# Shaping a nanobody against a phage tail protein

The target is a tail protein, or possibly one domain of it, from an unclassified member of the Caudoviricetes, the tailed bacteriophages.

Target sequence: MIKINGNEILKQPTSYNDDPETIKTDSFAIDGTIERQKYPDKKRVKLSYDRATPELVRYFKDLENQAQITFENNESVWGLLSFTGLITDFSVSEYRRGGDLLTELDVTIREF

The binder is a nanobody, numbered sequentially along its chain.

Starting sequence: EVQLVESGGGLVQAGGSLRLSCVASGISDGLKIMAWYRQPPGNERDWVATIKNGYISYADSVKGRFTVSRDNAKNTLYLQMNSLEPEDTATYYCWDFNREIWGQGTLVTVSS

Here is the predicted structure of the unmutated complex.
Amino acid sequence: MIKINGNEILKQPTSYNDDPETIKTDSFAIDGTIERQKYPDKKRVKLSYDRATPELVRYFKDLENQAQITFENNESVWGLLSFTGLITDFSVSEYRRGGDLLTELDVTIREF
Amino acid sequence: EVQLVESGGGLVQAGGSLRLSCVASGISDGLKIMAWYRQPPGNERDWVATIKNGYISYADSVKGRFTVSRDNAKNTLYLQMNSLEPEDTATYYCWDFNREIWGQGTLVTVSS
């Protein structure tokens, strides 16, 4: 079950990705060499919907307007996924097919 | 090339104040989702605060003592630190969520 701010997500995503993000932060040392710093892996979740209702779009738009959300998924293959962060990407694509309006929605949530 | 440069760190006694700056260079579309982190000596990098669309979140340990602001005309992020405690001793980093880049950090030392 996916929860945002302690509440079950409005609709299960069509596609879900919570693979651990490997952070590769390259910087230049004083001698000009590239130095890769190791940081704790930051949790990142991508939720994709191939058909989103206006209600679902508004749901995520309201969450996107928040500076902070909590995310939980107790069905991740890695066990309980839980973190505090925010929505960093929110994209909506609309198109018509056979007179129907079809809306795709992608949401990225990142740990602080 | 986009770069973040922190400044304003130094030595201060407990109860004192410091103001940190993070200047972003090489950008044309402005700052969007920005954050401050800190890394105490020998410890992992911890989240301090995030600013998104004028909304700001703070870690509980700094709430009420630290204030984030930014100057969009100068592409500069600020961290005003008041009522400093020895536990605030750390290297402070700014982070750009959209570009996924870190600054080089500025050291803050708070003495008893």

The site on the target combines a strand surface (Leu86, Ile87, Thr88 and Arg110), the terminal Phe112, and a stretch where a helix (Glu64 and Asn65) gives way to a loop (Gln66 to Gln68). All structures and outcomes here are computed predictions, and none has been measured experimentally.

At the start, the binder's Tyr37, Trp47, Thr50 and Phe97 gather around the target's Phe112, while its Lys52 hydrogen-bonds to the backbone of the target's Glu64 and Ile87. Each candidate is made from, and compared with, the best design so far, called the template.

## CDR2 and the end of the helix

The first candidate changes glycine 54 to aspartate and tyrosine 55 to leucine, both in CDR2. Gly54 has no lasting contact, and Tyr55 rests on the target's Ala67. The calculation favors the pair, and both edits enter the template. Asp54 makes no steady contact either, but Leu55 spreads across the target's Asn65, Gln66 and Ala67. The binder's Ser57 also trades its hydrogen bond to the Ala67 backbone for one to Gln68. Leucine's broader fit is a plausible cause, though this candidate cannot separate the edits.

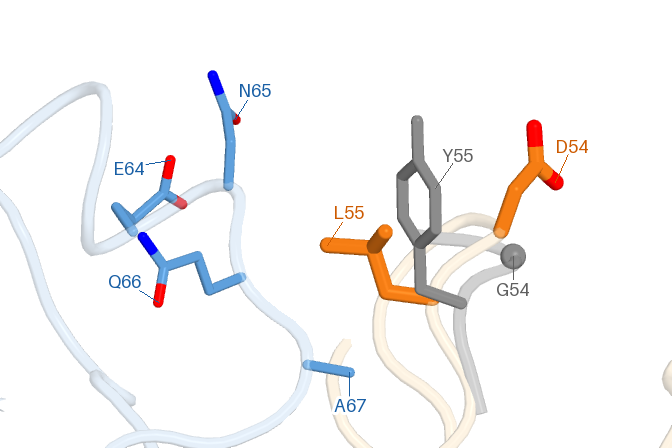
Tyrosine 55 to leucine and glycine 54 to aspartate beside the target's Glu64 to Ala67, with old side chains gray, new ones orange and target residues blue. These views use one predicted model apiece and draw its polar contacts as dashes; only those that persist from model to model count as bonds in the text.

Next comes leucine 55 to isoleucine, replacing the side chain that covers those three target residues. This is disfavored. Ile55 reaches only Ala67, the binder's Phe97 loses a backbone hydrogen bond to the target's Arg110, and the binder's Glu100 comes near the target's like-charged Glu21. The two side chains are isomers, so shape probably matters: isoleucine branches closer to the backbone.

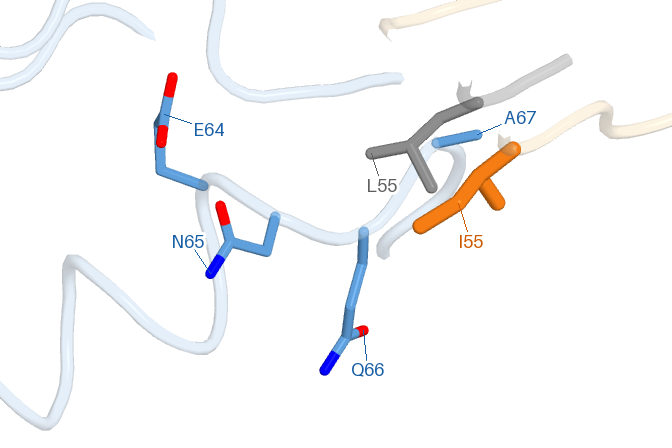
Leucine 55 to isoleucine beside the target's Glu64 to Ala67.

Another candidate pairs serine 57 to alanine with asparagine 98 to leucine in CDR3. Ser57 hydrogen-bonds to the target's Gln68 and lies against Phe112, while Asn98 only grazes Thr88. The result is favored by the calculation, and both edits are carried forward. The binder settles differently, with Ala57 against the target's Ala67, Leu98 still just brushing Thr88, and Phe97 leaving Thr88. A small nonpolar group may suit position 57 better than a hydroxyl, but either edit could be responsible.

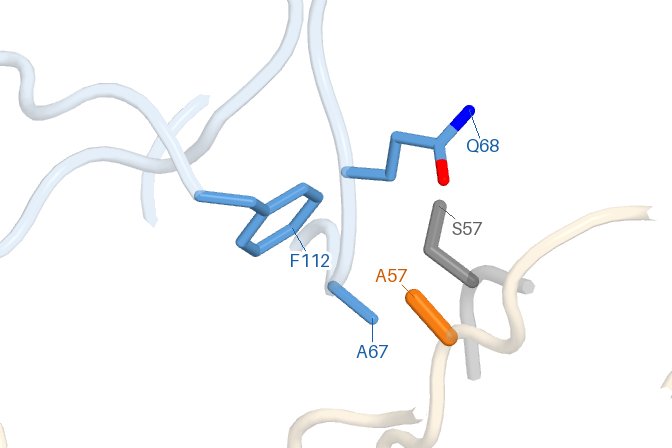
Serine 57 to alanine among the target's Ala67, Gln68 and Phe112.

The neighboring edit, tyrosine 58 to valine, removes a CDR2 ring that skims the target's Gln68. The calculation is essentially indifferent, and the template stays. Val58 has no lasting contact, which suggests that the ring contributes little.

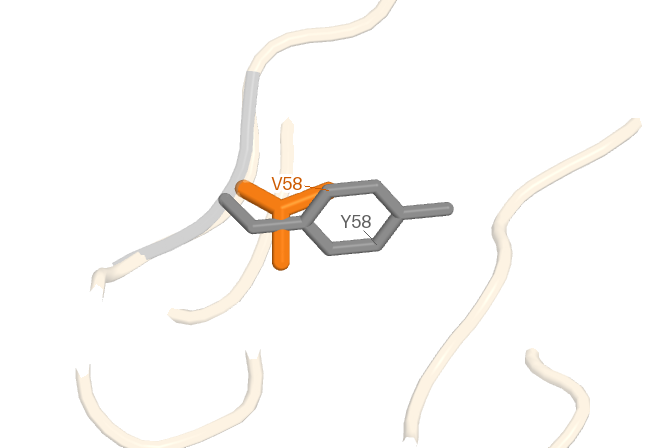
Tyrosine 58 to valine, with no target residue near enough to draw.

## The strand surface and the CDR2 rim

Leucine 55 to alanine is now combined with phenylalanine 97 to leucine. Leu55 covers the target's Asn65 to Ala67, and Phe97, in CDR3, lies against Leu86, Arg110 and Phe112, with its backbone bonded to Arg110. The calculation strongly disfavors this candidate. In a shifted pose, Ala55 touches only Ala67 and Leu97 only Thr88. The binder's Lys52 gains a salt bridge to the target's Glu64, but its Glu100 loses one to Arg44. Shrinking two packing side chains at once probably costs too much contact, and their shares are unknown.

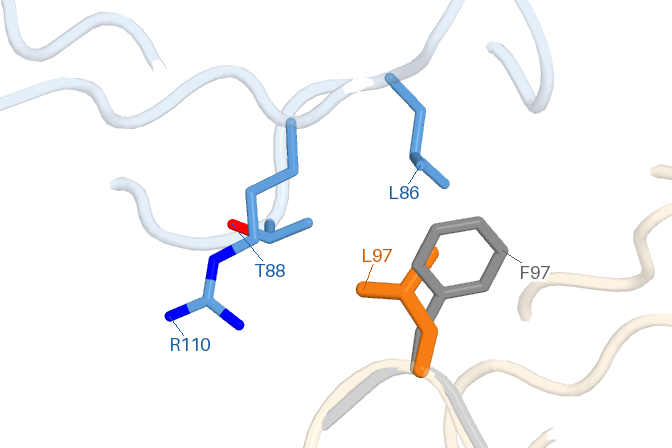
Phenylalanine 97 to leucine near the target's Leu86, Thr88 and Arg110, with the old binder laid onto the new pose.

In CDR1, isoleucine 33 to phenylalanine alters a residue that sits on the target's Leu86 and Thr88. It is strongly disfavored, and the prediction finds no reliable placement for the binder. There are no new contacts to interpret, though the ring may be too bulky for this spot.

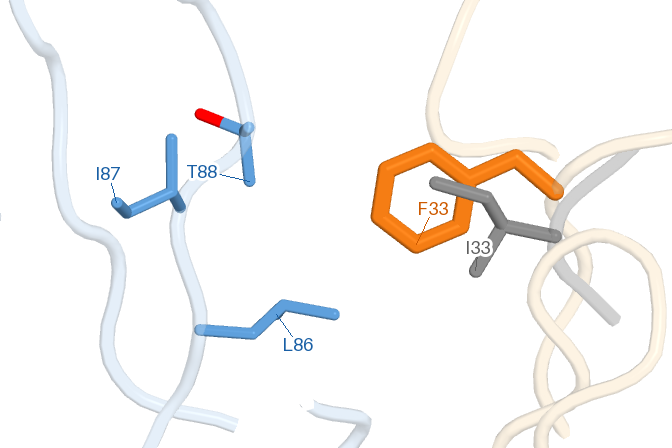
Isoleucine 33 to phenylalanine beside the target's Leu86, Ile87 and Thr88.

Tyrosine 58 to leucine again replaces the ring at the fringe of the target's Gln68. This is neither favored nor disfavored, so tyrosine remains. Leu58 grazes Gln68 just as lightly, as might be expected at the edge of an interface.

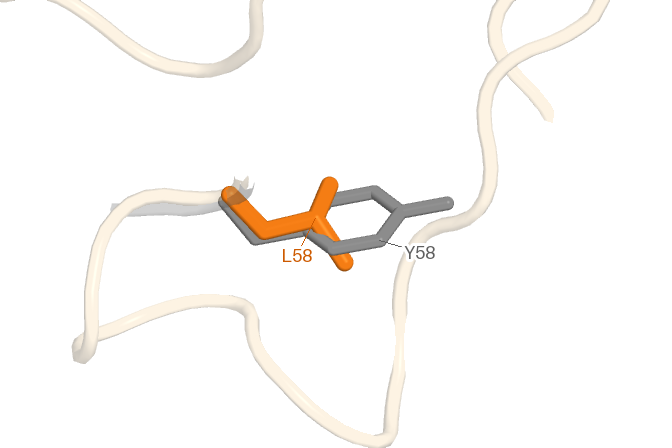
Tyrosine 58 to leucine, with no target residue in drawing range.

Leucine 55 to tyrosine puts the original residue back in place of the one spanning the target's Asn65 to Ala67. The reversal is disfavored by the calculation. Tyr55 touches Asn65 and Ala67 but misses Gln66, and the binder moves, bringing its Lys52 against the target's Glu64. Because this edit stands alone, it supports a benefit from leucine itself, which seems to follow the surface better than a flat ring does.

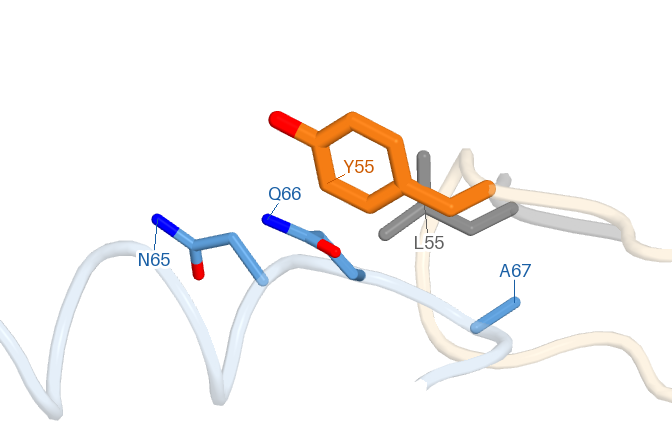
Leucine 55 to tyrosine against the target's Asn65, Gln66 and Ala67.

The next candidate introduces two charges, leucine 55 to lysine and leucine 98 to aspartate. The first leucine covers the target's Asn65 to Ala67, and the second brushes Thr88. The calculation disfavors the combination. Lys55 keeps only Asn65, and Asp98 has no steady partner. As the pose changes, the binder's Arg45 and Trp102 meet the target's Tyr39 and Ile23, and Lys52 pairs with Glu64, while Glu100 parts from Arg44. Neither new charge finds a salt bridge, so packing is probably given up for little return.

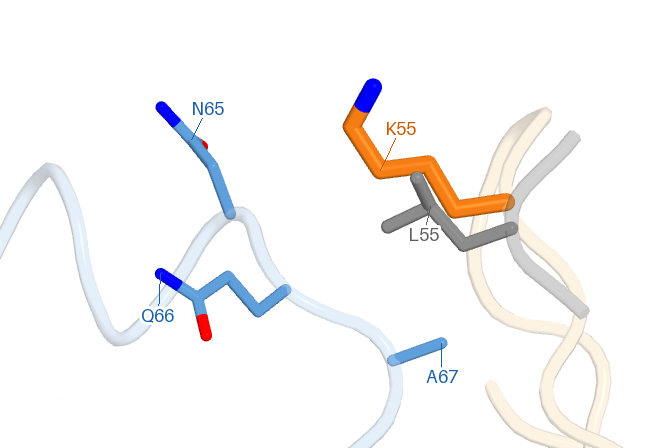
Leucine 55 to lysine against the target's Asn65, Gln66 and Ala67.

The same two leucines, with the same contacts, are then returned to their starting identities: leucine 55 to tyrosine and leucine 98 to asparagine. This time the candidate is strongly disfavored. Tyr55 again misses the target's Gln66, and Asn98 makes no lasting contact. The binder repositions, and its Glu44, Arg45 and Lys52 gain contacts with the target's Pro40, Tyr39 and Glu64, but Phe97 leaves Phe112 and Glu100 loses Arg44. The drop is larger than with tyrosine alone, suggesting that Leu98 helps, although its faint contact does not explain how.

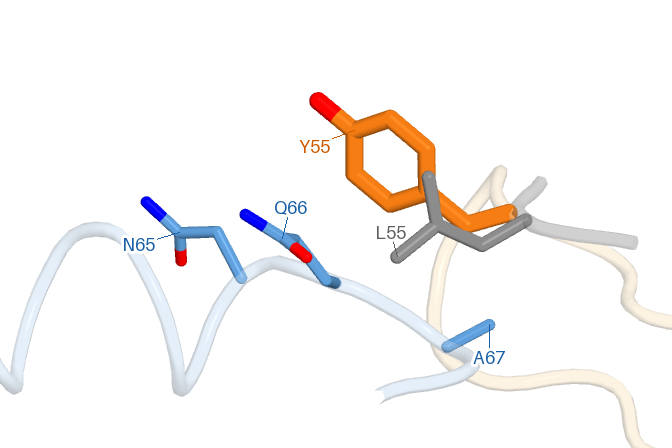
Leucine 55 to tyrosine, shown with the target's Asn65, Gln66 and Ala67.

## CDR2 from Gln68 to Glu64

Tyrosine 58 to arginine offers a long, positive side chain where the ring skims the target's Gln68. The calculation registers no real change, and the template is kept. Arg58 finds no steady partner. With valine, leucine and arginine all tolerated, this position appears to lie outside the working interface.

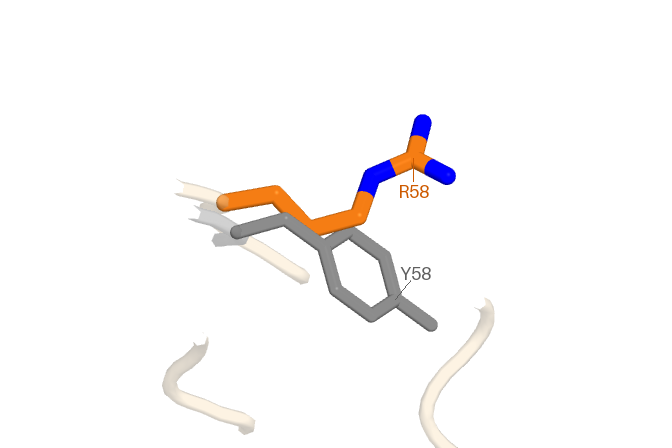
Tyrosine 58 to arginine, with no target residue close enough to appear.

Alanine 57 to asparagine enlarges the residue that rests on the target's Ala67. The edit is heavily disfavored. Asn57 contacts and hydrogen-bonds to Gln68, but the binder shifts and its Phe97 comes off the target's Phe112. The larger side chain probably cannot fit without disturbing the packing nearby, so a new hydrogen bond need not mean a better design.

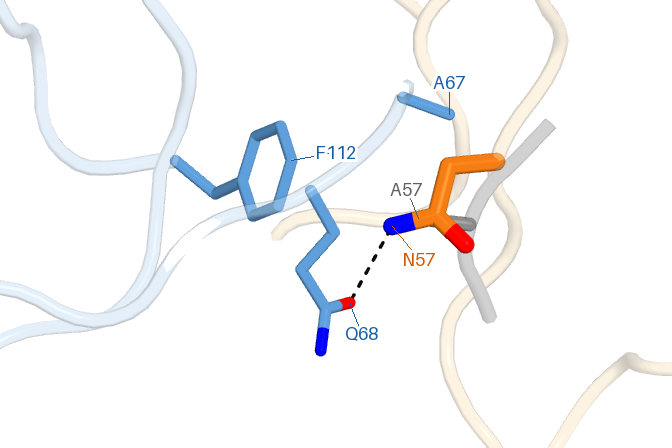
Alanine 57 to asparagine among the target's Ala67, Gln68 and Phe112.

Asparagine 53 to arginine changes a CDR2 residue that has no lasting contact with the target. The calculation favors it, and Arg53 joins the template. It forms a salt bridge with the target's Glu64 and a hydrogen bond to Asn65, and the binder's Lys52 now pairs with Glu64 as well. Arginine's length and positive charge likely let it reach an acidic group that asparagine leaves unused.

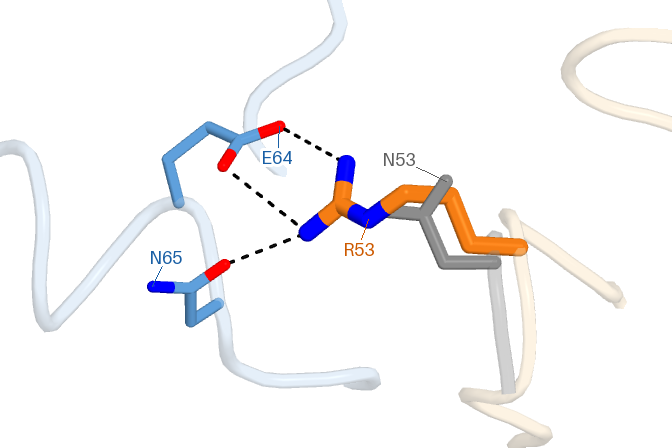
Asparagine 53 to arginine beside the target's Glu64 and Asn65.

## CDR3 and its partners across the site

Leucine 55 to valine is tried with isoleucine 101 to lysine. Leu55 still spans the target's Asn65 to Ala67, while Ile101, in CDR3, grazes Gln37. The pair is disfavored by the calculation. Val55 reaches only Ala67, Lys101 has no steady contact, and the binder's Ala57 leaves Phe112. The binder does gain contacts, from Ile33 to the target's Leu86 and from Arg45 to Tyr39. Valine's reduced coverage resembles isoleucine's and may explain the loss, though the lysine could contribute.

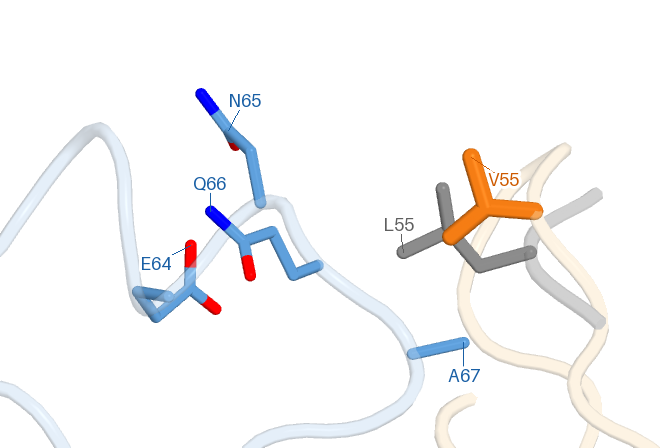
Leucine 55 to valine beside the target's Glu64 to Ala67.

Another candidate joins isoleucine 33 to arginine with glutamate 100 to asparagine. In this template Ile33 rests on the target's Thr88. Glu100, in CDR3, forms salt bridges with Arg44 and Arg110, lies against the latter, and hydrogen-bonds to Thr25. The calculation strongly disfavors these edits and yields no dependable pose. Removing the charge that pairs with two arginines could account for this, as could placing a long, charged side chain on the strand surface.

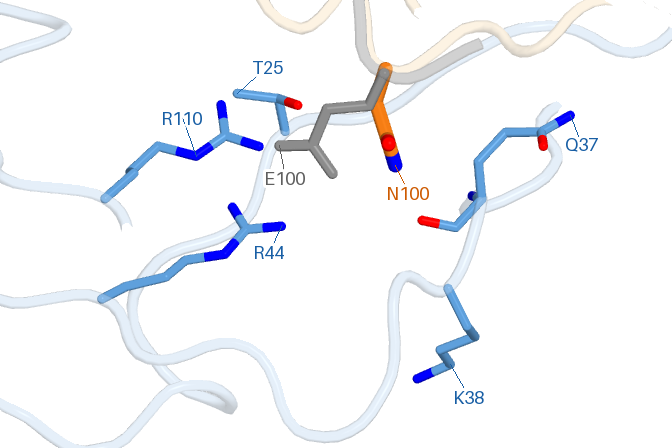
Glutamate 100 to asparagine near the target's Thr25, Gln37, Lys38, Arg44 and Arg110, with the variant laid onto the earlier design's pose.

Phenylalanine 97 to serine removes the ring that lies against the target's Leu86, Arg110 and Phe112. The outcome is disfavored. Ser97 only brushes Thr88 and Arg110, while the binder's Tyr37 picks up a hydrogen bond to the target's Lys42. Serine is presumably too small and polar to replace the ring's packing.

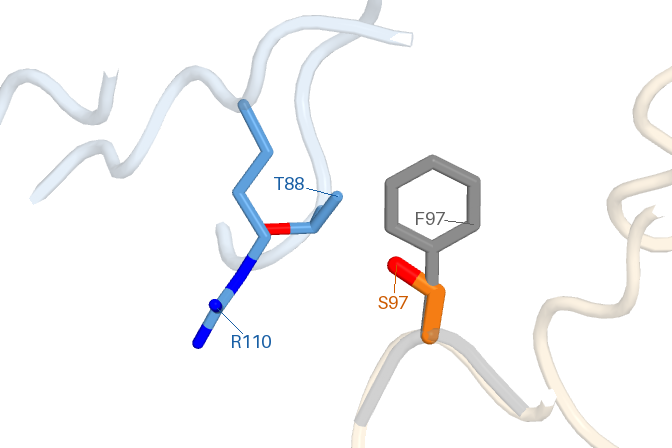
Phenylalanine 97 to serine near the target's Thr88 and Arg110, with the old binder laid onto the new pose.

## The interface as a whole

The best design is the template carrying Arg53, Asp54, Leu55, Ala57 and Leu98. The calculation favors it over the start by a large margin and predicts its interface with confidence.

Final sequence: EVQLVESGGGLVQAGGSLRLSCVASGISDGLKIMAWYRQPPGNERDWVATIKRDLIAYADSVKGRFTVSRDNAKNTLYLQMNSLEPEDTATYYCWDFLREIWGQGTLVTVSS

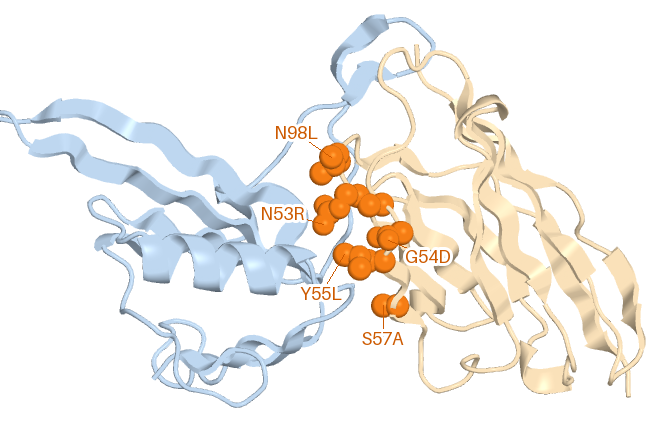
The whole final complex, with the target pale blue, the binder pale orange and side chains that differ from the start as orange spheres.

The predictions favor a binder that surrounds the target's Phe112 with Tyr37, Trp47, Thr50, Ala57 and Phe97, the last an aromatic ring that also covers Leu86 and Arg110. Charges flank this core: the binder's Lys52 and Arg53 meet the target's Glu64, and its Glu100 meets Arg44 and Arg110. The binder's Trp95 adds packing against the target's Tyr39.

Along the target's Asn65 to Ala67, the predictions prefer leucine at binder position 55 to the other side chains tried, with a small residue at 57. They also lean toward isoleucine at 33 and leucine at 98, while position 58 is permissive and the value of Asp54 is unresolved. They argue against extra bulk at 33 or 57, shrinking the ring at 97, and trading established packing for an isolated polar contact.